Scientist: The target is the addiction module toxin RelE from Yersiniaceae: MYDVTVLPAAQKELRKLPMPLYVSLVDAIEELEFHGPALQDPQVRYVGNGMREVRVTTQDGLGRAFYFFMQGRRIYVVHILHKKTAKTPRQDLELAIERMKNIKRNEYERC

The starting nanobody, numbered sequentially, is: QVQLQESGGGLVQPGGSLRLSCAASGTTVERSVLGWYRQAPGKERELVASISPKFENGYAESVEGRFTISRDNVKNTLYLQMNSLKPEDTAMYYCRDFRRKSWGQGTQVTVSS

Predicted starting complex, target first:
């Protein structure tokens, strides 16, 4: 099994979702614990820089969770997106990548 | 094979309380994303409460502060504590395992004077 960490900023974003979308994303994130890299298309999309995205759809729209793998069977969920408009996902991907880089920098300094 | 069996429904006066139970087999409530739904006559089934292994419980706005979802991992049972019941809470209540997409048979809750 993998150790999944949802960043505090991502937890805050998750709590803002409509309840059905929240529950569906929580279920998908917990599936990462058991499947890790085996969780693939069509649920999962590679979005560059080692970042992956898991998607869920409900009557309340599309929910996305951005995550990446670290050594030692660790997964970090760094950003949650609820698509309510036709906004570009590039800003959200850049935020996710920025959070990932901060985590990797801190892990390197810790060791 | 997942089996879910609800109980604890009944007739209660406004302001009263009930505790619903959902006995599970074929799945482990400790490791499952579970929820309570309700369906009033002529309405769609709505999610009212959710619980997961690692995340905060969820509540519909209409029940927040009055309903509490919980579980007993030893008995492998999901609960819904319903306080300050109102006539609009009258519905058939169902538990669900989200991963397995399983439903129970339902238990009727009726709130009337």
């Amino acid at each position: 099994m993998y150790d999944v960490t949802v960043l505090p900023a991502a937890q805050k974003e998750l709590r803002k979702l409509p309840m059905p979308l929240y529950v569906s994303l929580v279920d998908a994130i917990e599936e990462l614990e058991f499947h890790g890299p085996a969780l693939q298309d069509p649920q999962v999309r590679y979005v560059g820089n080692g970042m992956r995205e898991v998607r869920v759809t409900t009557q309340d729209g599309l929910g996305r969770a951005f995550y990446f793998f670290m050594q030692g069977r660790r997964i970090y969920v760094v950003h949650i997106l609820h698509k309510k408009t036709a906004k570009t996902p590039r800003q959200d991907l850049e935020l996710a990548i920025e959070r990932m880089k901060n985590i990797k920098r801190n892990e390197y300094e810790r060791c | 094979q997942v089996q879910l069996q609800e109980s604890g429904g009944g007739l209660v006066q406004p302001g009263g309380s009930l505790r619903l139970s959902c006995a599970a087999s074929g799945t482990t409530v400790e490791r499952s994303v579970l929820g309570w739904y309700r369906q009033a006559p002529g309405k769609e089934r709505e999610l009212v409460a959710s619980i997961s292994p690692k995340f905060e419980n969820g509540y519909a706005e209409s029940v927040e502060g009055r309903f509490t979802i919980s579980r007993d991992n030893v008995k492998n049972t999901l609960y819904l504590q319903m306080n300050s019941l109102k006539p609009e809470d009258t519905a058939m209540y169902y538990c669900r395992d989200f991963r397995r997409k399983s439903w129970g048979q339902g238990t009727q809750v009726t709130v009337s004077s």

Colleague: All structures and outcomes here are computed predictions, with nothing measured in a lab.

Scientist: What does Glu56→Asp/Gly58→Ala do in the binder's CDR2? Glu56 has a salt bridge to target Arg15 and a backbone hydrogen bond to target Tyr22, while Gly58 grazes target Met19.

Colleague: Predicted binding is stronger, and this becomes the working design. Asp56 keeps the hydrogen bond but loses the bridge, and Ala58 rests against target Met19 and Tyr22. The added methyl may improve packing, though neither mutation is isolated.

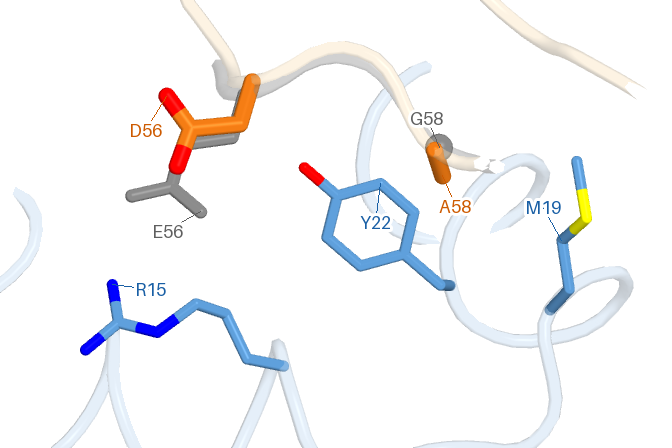
Glu56→Asp/Gly58→Ala, with old side chains gray, new ones orange, and target Arg15, Met19 and Tyr22 blue. Here and below, any dashes link polar atoms that lie close in one sampled model; the discussion ignores those that don't recur across predictions.

Scientist: And Lys54→Leu? The lysine pairs with target Glu33 and makes a backbone hydrogen bond to target Glu30.

Colleague: Predicted binding is much weaker. No reliable pose emerges, but losing a positive charge beside acidic residues is a plausible cause.

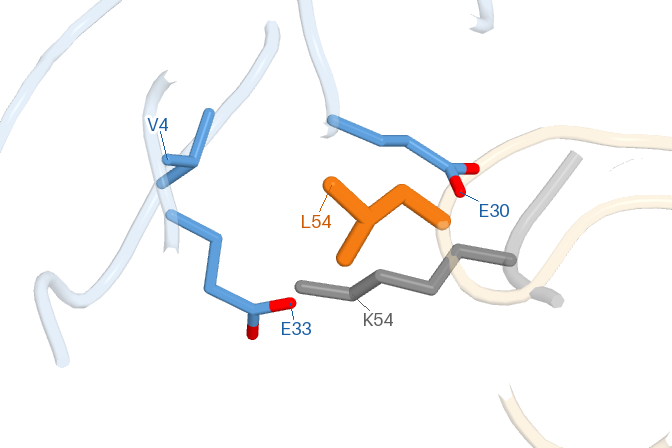
Lys54→Leu near target Val4, Glu30 and Glu33.

Scientist: Binder Ser50 sits against target Val23. What about Ser50→Trp?

Colleague: Much weaker binding is predicted. Tryptophan touches target Met19 and Tyr22 instead. Binder Asp56 gains a bridge to target Arg15, but binder Val33, Pro53 and Lys54 lose contacts with target Asp27 and Glu30, suggesting that the bulky ring displaces the binder.

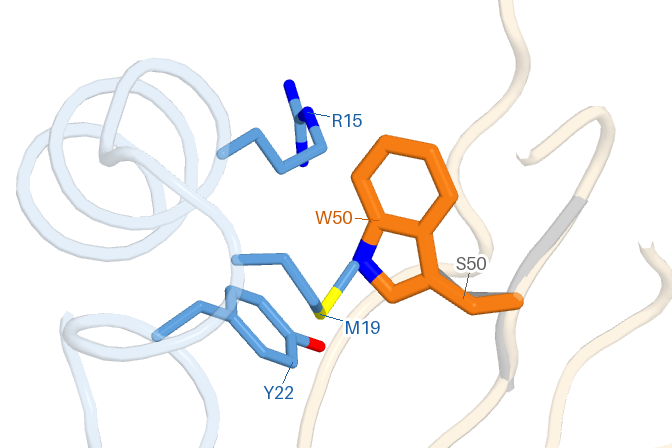
Ser50→Trp near target Arg15, Met19 and Tyr22, with the old binder overlaid on the new pose.

Scientist: How does Ala58→Ile fare, where alanine touches target Met19 and Tyr22?

Colleague: It weakens predicted binding. Isoleucine has the same partners, so the contacts don't explain why.

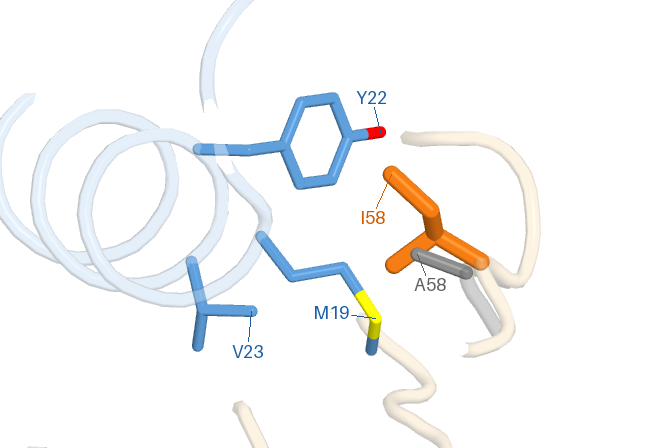
Ala58→Ile beside target Met19, Tyr22 and Val23.

Scientist: Take Val33→Ile/Pro53→Met. The valine lies against target Asp27, the proline against target Glu30.

Colleague: Predicted binding comes out weaker. Ile33 touches target Val26, Asp27 and Glu30, while Met53 touches target Glu30 and Phe34, with a backbone hydrogen bond to the former. Binder Ser50 leaves target Val23, however, so the larger pair may shift the fit.

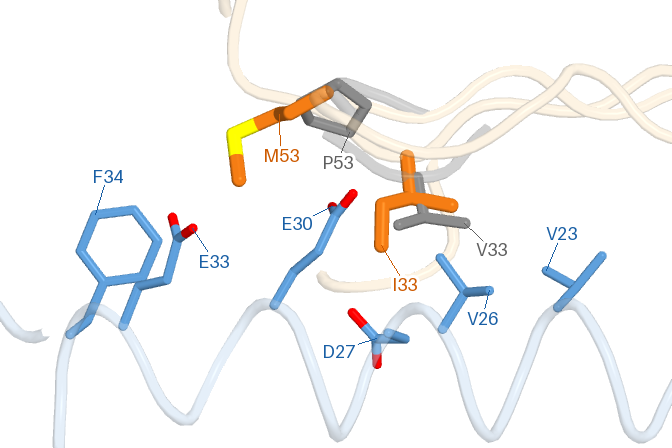
Val33→Ile/Pro53→Met with target Val26, Asp27, Glu30 and Phe34.

Scientist: Binder Tyr59 only brushes target Met19. What happens with Tyr59→Phe?

Colleague: Predicted binding is about the same, and tyrosine stays. Phenylalanine makes the same glancing contact, so the hydroxyl probably contributes little.

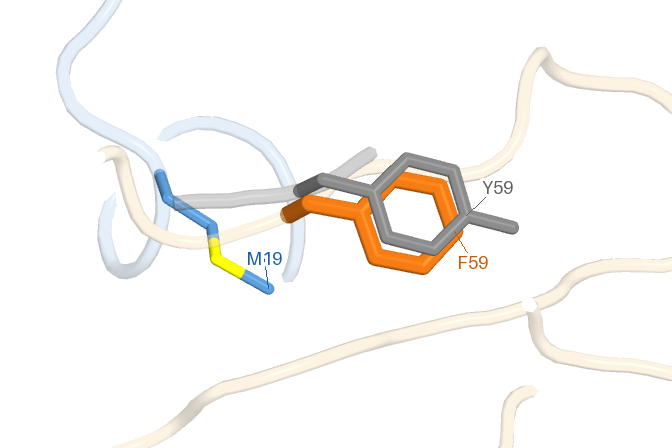
Tyr59→Phe beside target Met19.

Scientist: What about Pro53→Arg, at the proline touching target Glu30?

Colleague: This variant has stronger predicted binding and is carried forward. Arg53 makes a backbone hydrogen bond to Glu30 and a salt bridge to target Glu33. Binder Ser52 also bonds to target Glu30, and binder Arg99 adds contacts with target Asp27. Positive charge likely suits this acidic patch.

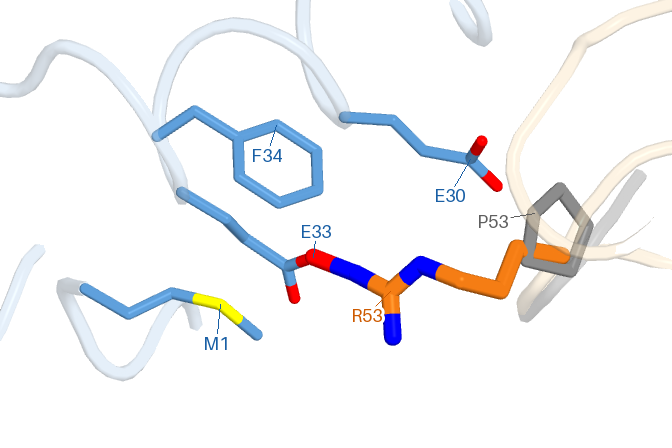
Pro53→Arg near target Glu30, Glu33 and Phe34.

Scientist: And Arg31→Val/Arg53→Asn? Binder Arg31 leans on target Phe34, while Arg53 holds target Glu30 and Glu33.

Colleague: Together they weaken predicted binding. Val31 has no lasting contact, and Asn53 keeps only the backbone bond to Glu30. Binder Arg99 also loses packing against target Asp27 and a bridge to target Glu31. Lost charge pairing may be responsible, but each mutation's share is unclear.

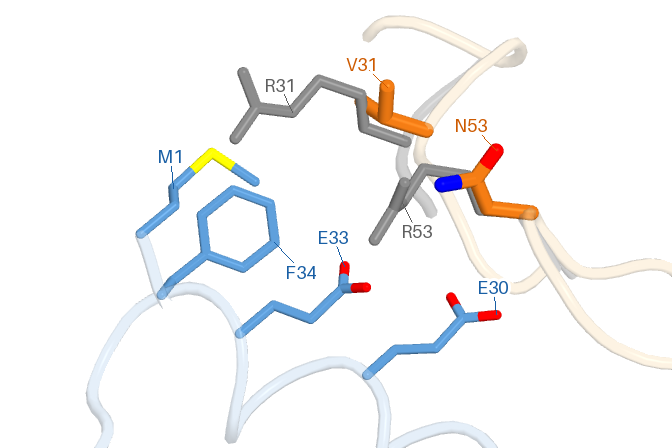
Arg31→Val/Arg53→Asn near target Glu30, Glu33 and Phe34.

Scientist: Consider Val33→Glu/Ala58→Thr. The valine contacts target Asp27, and the alanine target Met19 and Tyr22.

Colleague: Binding is predicted to be far weaker, with no dependable pose. Glutamate could be repelled by Asp27, and threonine could fit the hydrophobic patch poorly. These effects can't be separated.

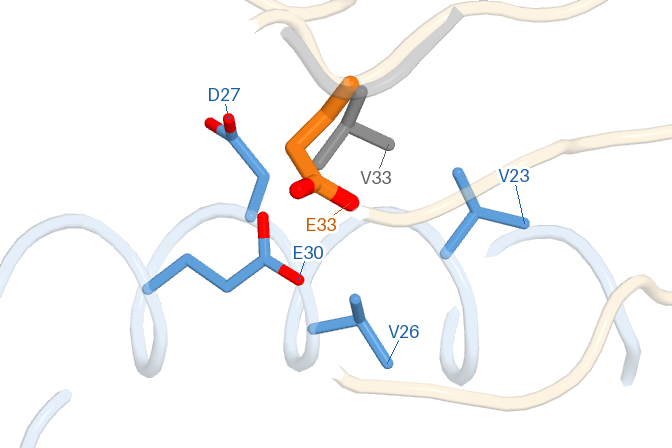
Val33→Glu overlaid on the earlier pose, near target Val23, Val26, Asp27 and Glu30.

Scientist: What does Ser50→Leu do at the serine's contact with target Val23?

Colleague: It greatly weakens predicted binding. Leucine touches target Tyr22 and Val23, and binder Lys54 gains contacts with target Val4 and Glu30. Yet binder Leu47, Phe55 and Asp56 lose their respective links to target Val23, Glu30 and Tyr22, as though making room unseats them.

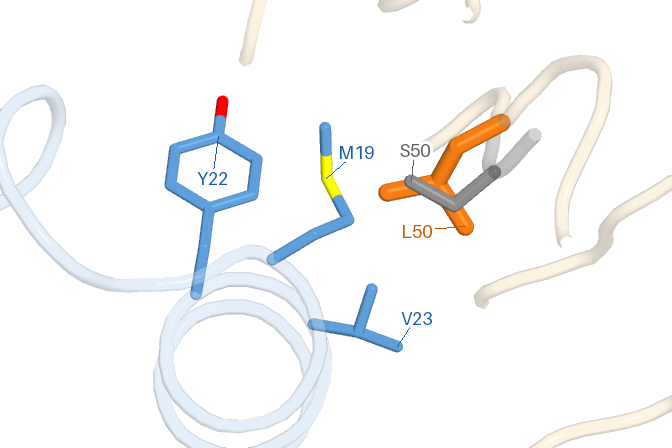
Ser50→Leu beside target Met19, Tyr22 and Val23.

Scientist: And Ser50→His/Ala58→Pro, where serine meets target Val23 and alanine meets target Met19 and Tyr22?

Colleague: The prediction is weaker binding. His50 touches target Tyr22 and Val23, while Pro58 keeps only Tyr22. Crowding or the lost Met19 contact could each contribute.

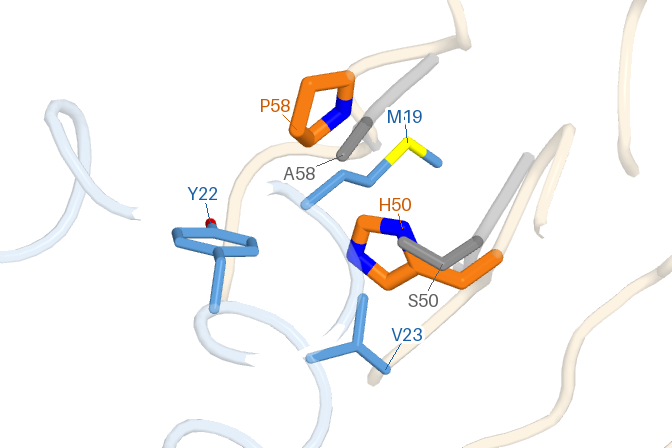
Ser50→His/Ala58→Pro with target Met19, Tyr22 and Val23.

Scientist: How about Ser50→Arg, at that same contact with target Val23?

Colleague: Predicted binding is far weaker, and the binder can't be placed with confidence. A long, charged side chain probably fits badly against this hydrophobic surface.

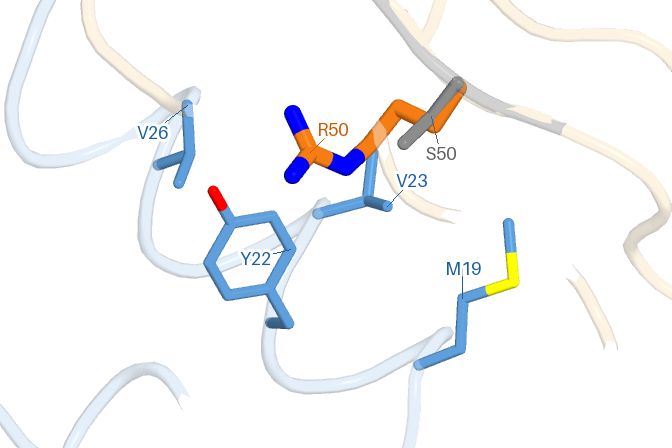
Ser50→Arg overlaid on the earlier pose, near target Met19, Tyr22, Val23 and Val26.

Scientist: Binder Asp56 has a backbone hydrogen bond to target Tyr22. What comes of Asp56→Pro?

Colleague: Predicted binding is stronger, so proline joins the working design. The hydrogen bond remains, and binder Arg53 reaches target Phe34. Binder Arg99 trades its bond to target Asp27's backbone and its bridge to target Glu31 for equivalent links to target Asp41. Proline restricts backbone motion and may steady a favorable loop shape.

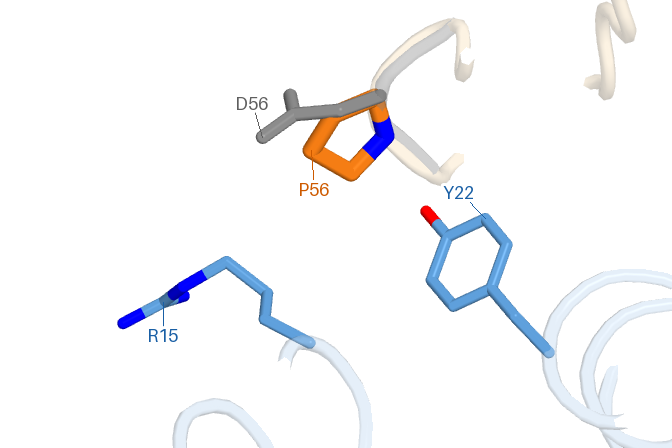
Asp56→Pro near target Arg15 and Tyr22.

Scientist: With the serine still against target Val23, what does Ser50→Glu give?

Colleague: Much weaker predicted binding. Glutamate keeps that contact, and binder Val33 and Lys54 reach target Glu30 and Val4, respectively. But binder Arg31 and Arg53 leave target Phe34, and Lys54 loses packing against target Glu33. Both extra size and burial of a charge may be costly.

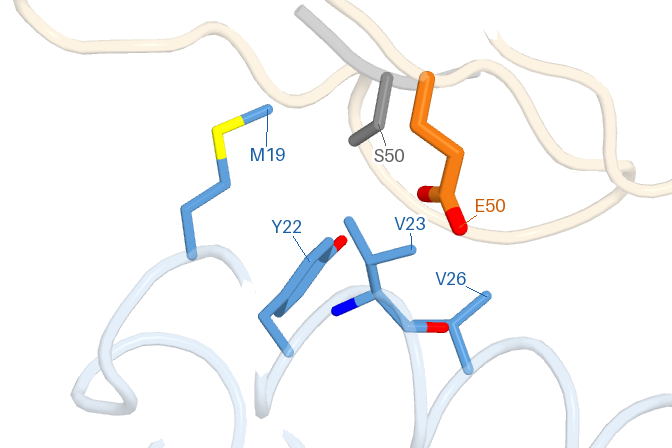
Ser50→Glu beside target Met19, Tyr22, Val23 and Val26.

Scientist: Binder Phe55 sits among target Val6, Leu14, Val26, Ile29 and Glu30. What about Phe55→Leu?

Colleague: Predicted binding weakens sharply. Leucine keeps target Val6 and Val26, touches Gln11 and makes a backbone bond to Glu30, but loses Leu14 and Ile29. Binder Lys54 gains target Asp3, while binder Arg99 loses target Asp41. The aromatic ring probably fills this hydrophobic pocket more completely.

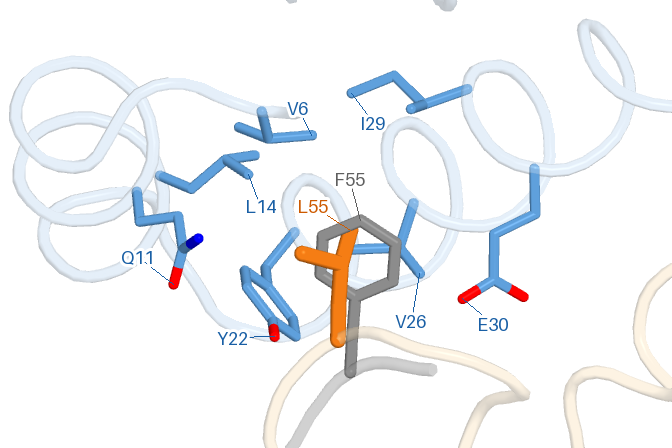
Phe55→Leu among target Val6, Gln11, Leu14, Val26, Ile29 and Glu30.

Scientist: How does Ser50→Trp fare in the current working design, where serine touches target Val23?

Colleague: Again, predicted binding is much weaker. Tryptophan spans target Met19, Tyr22, Val23 and Val26, and binder Lys54 and Arg99 gain polar contacts. However, binder Leu47, Pro56 and Ala58 lose their respective links to target Val23, Tyr22 and Met19. The ring seems to wedge its neighbors away.

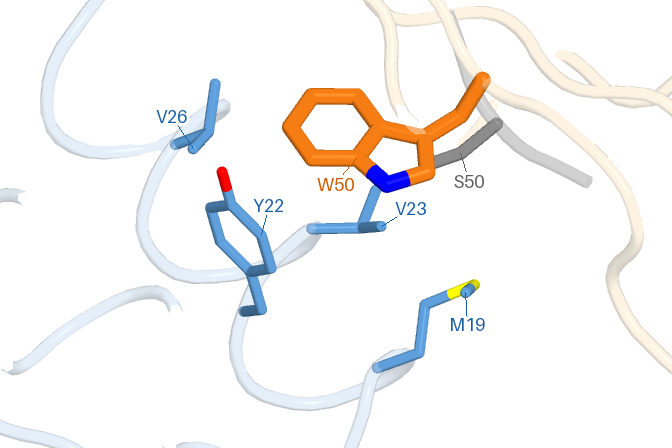
Ser50→Trp beside target Met19, Tyr22, Val23 and Val26.

Scientist: And Arg31→Met? This CDR1 arginine now pairs with target Glu31 and touches target Phe34.

Colleague: Predicted binding hardly changes, and arginine stays. Methionine keeps Phe34 without the bridge, while binder Arg53 and Arg99 shed some contacts. The charge at position 31 appears dispensable.

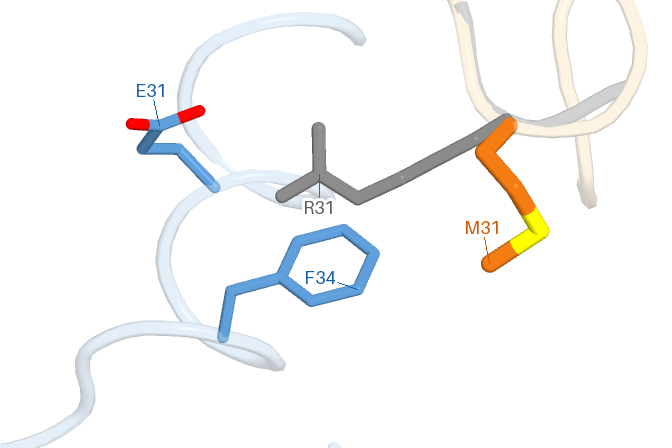
Arg31→Met near target Glu31 and Phe34.

Scientist: What about Pro56→Val, where proline has the backbone bond to target Tyr22?

Colleague: Weaker binding is predicted. Valine keeps that bond, but binder Arg99 loses its hydrogen bond to target Asp41's backbone. This fits the idea that proline helps through loop shape.

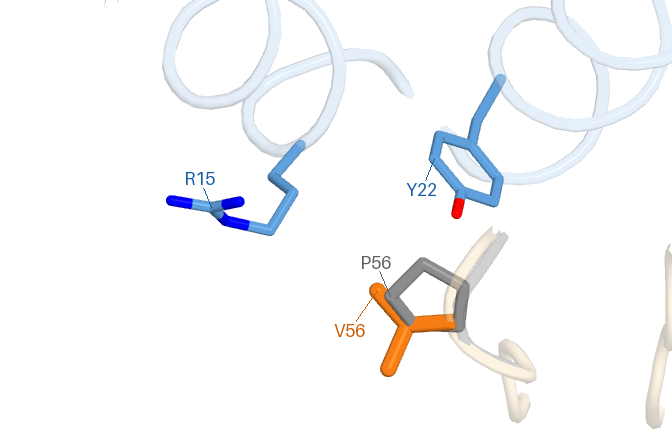
Pro56→Val near target Arg15 and Tyr22.

Scientist: Which design is best overall?

Colleague: The one carrying Pro53→Arg/Glu56→Pro/Gly58→Ala, with a confidently modelled interface and much stronger predicted binding than the start: QVQLQESGGGLVQPGGSLRLSCAASGTTVERSVLGWYRQAPGKERELVASISRKFPNAYAESVEGRFTISRDNVKNTLYLQMNSLKPEDTAMYYCRDFRRKSWGQGTQVTVSS

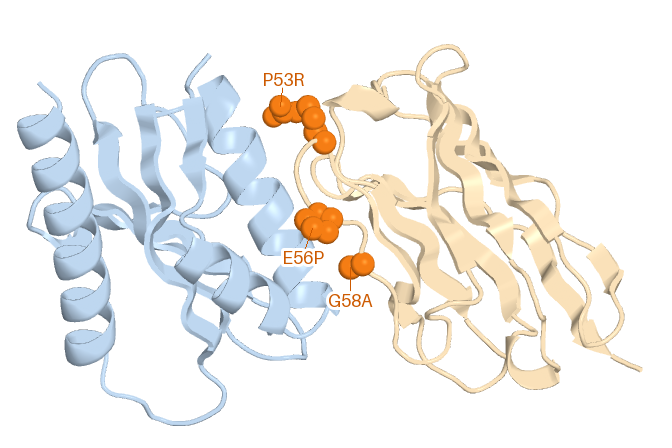
The final complex, with the target pale blue, the binder pale orange and side chains changed from the start as orange spheres.

Scientist: So what does this target want from a binder?

Colleague: The predictions favor an interface centered on CDR2. Aromatic Phe55 fills the target's hydrophobic pocket, while positively charged Arg53 and Lys54 meet target Glu30 and Glu33. Proline is preferred at binder position 56, and a small alanine at 58 fits against target Met19 and Tyr22. Binder Leu47 and Phe98 cover target Val23, and binder Arg99 pairs with target Asp27 and Asp41, though no variant tests those positions. Binder positions 31 and 59 tolerate methionine and phenylalanine, respectively.

The predictions argue against removing the charge at binder position 54, shrinking Phe55 and, less certainly, placing an acid at 33. They most consistently favor keeping binder Ser50 small: every variant with a larger residue there has weaker predicted binding, even when that residue touches more of the target.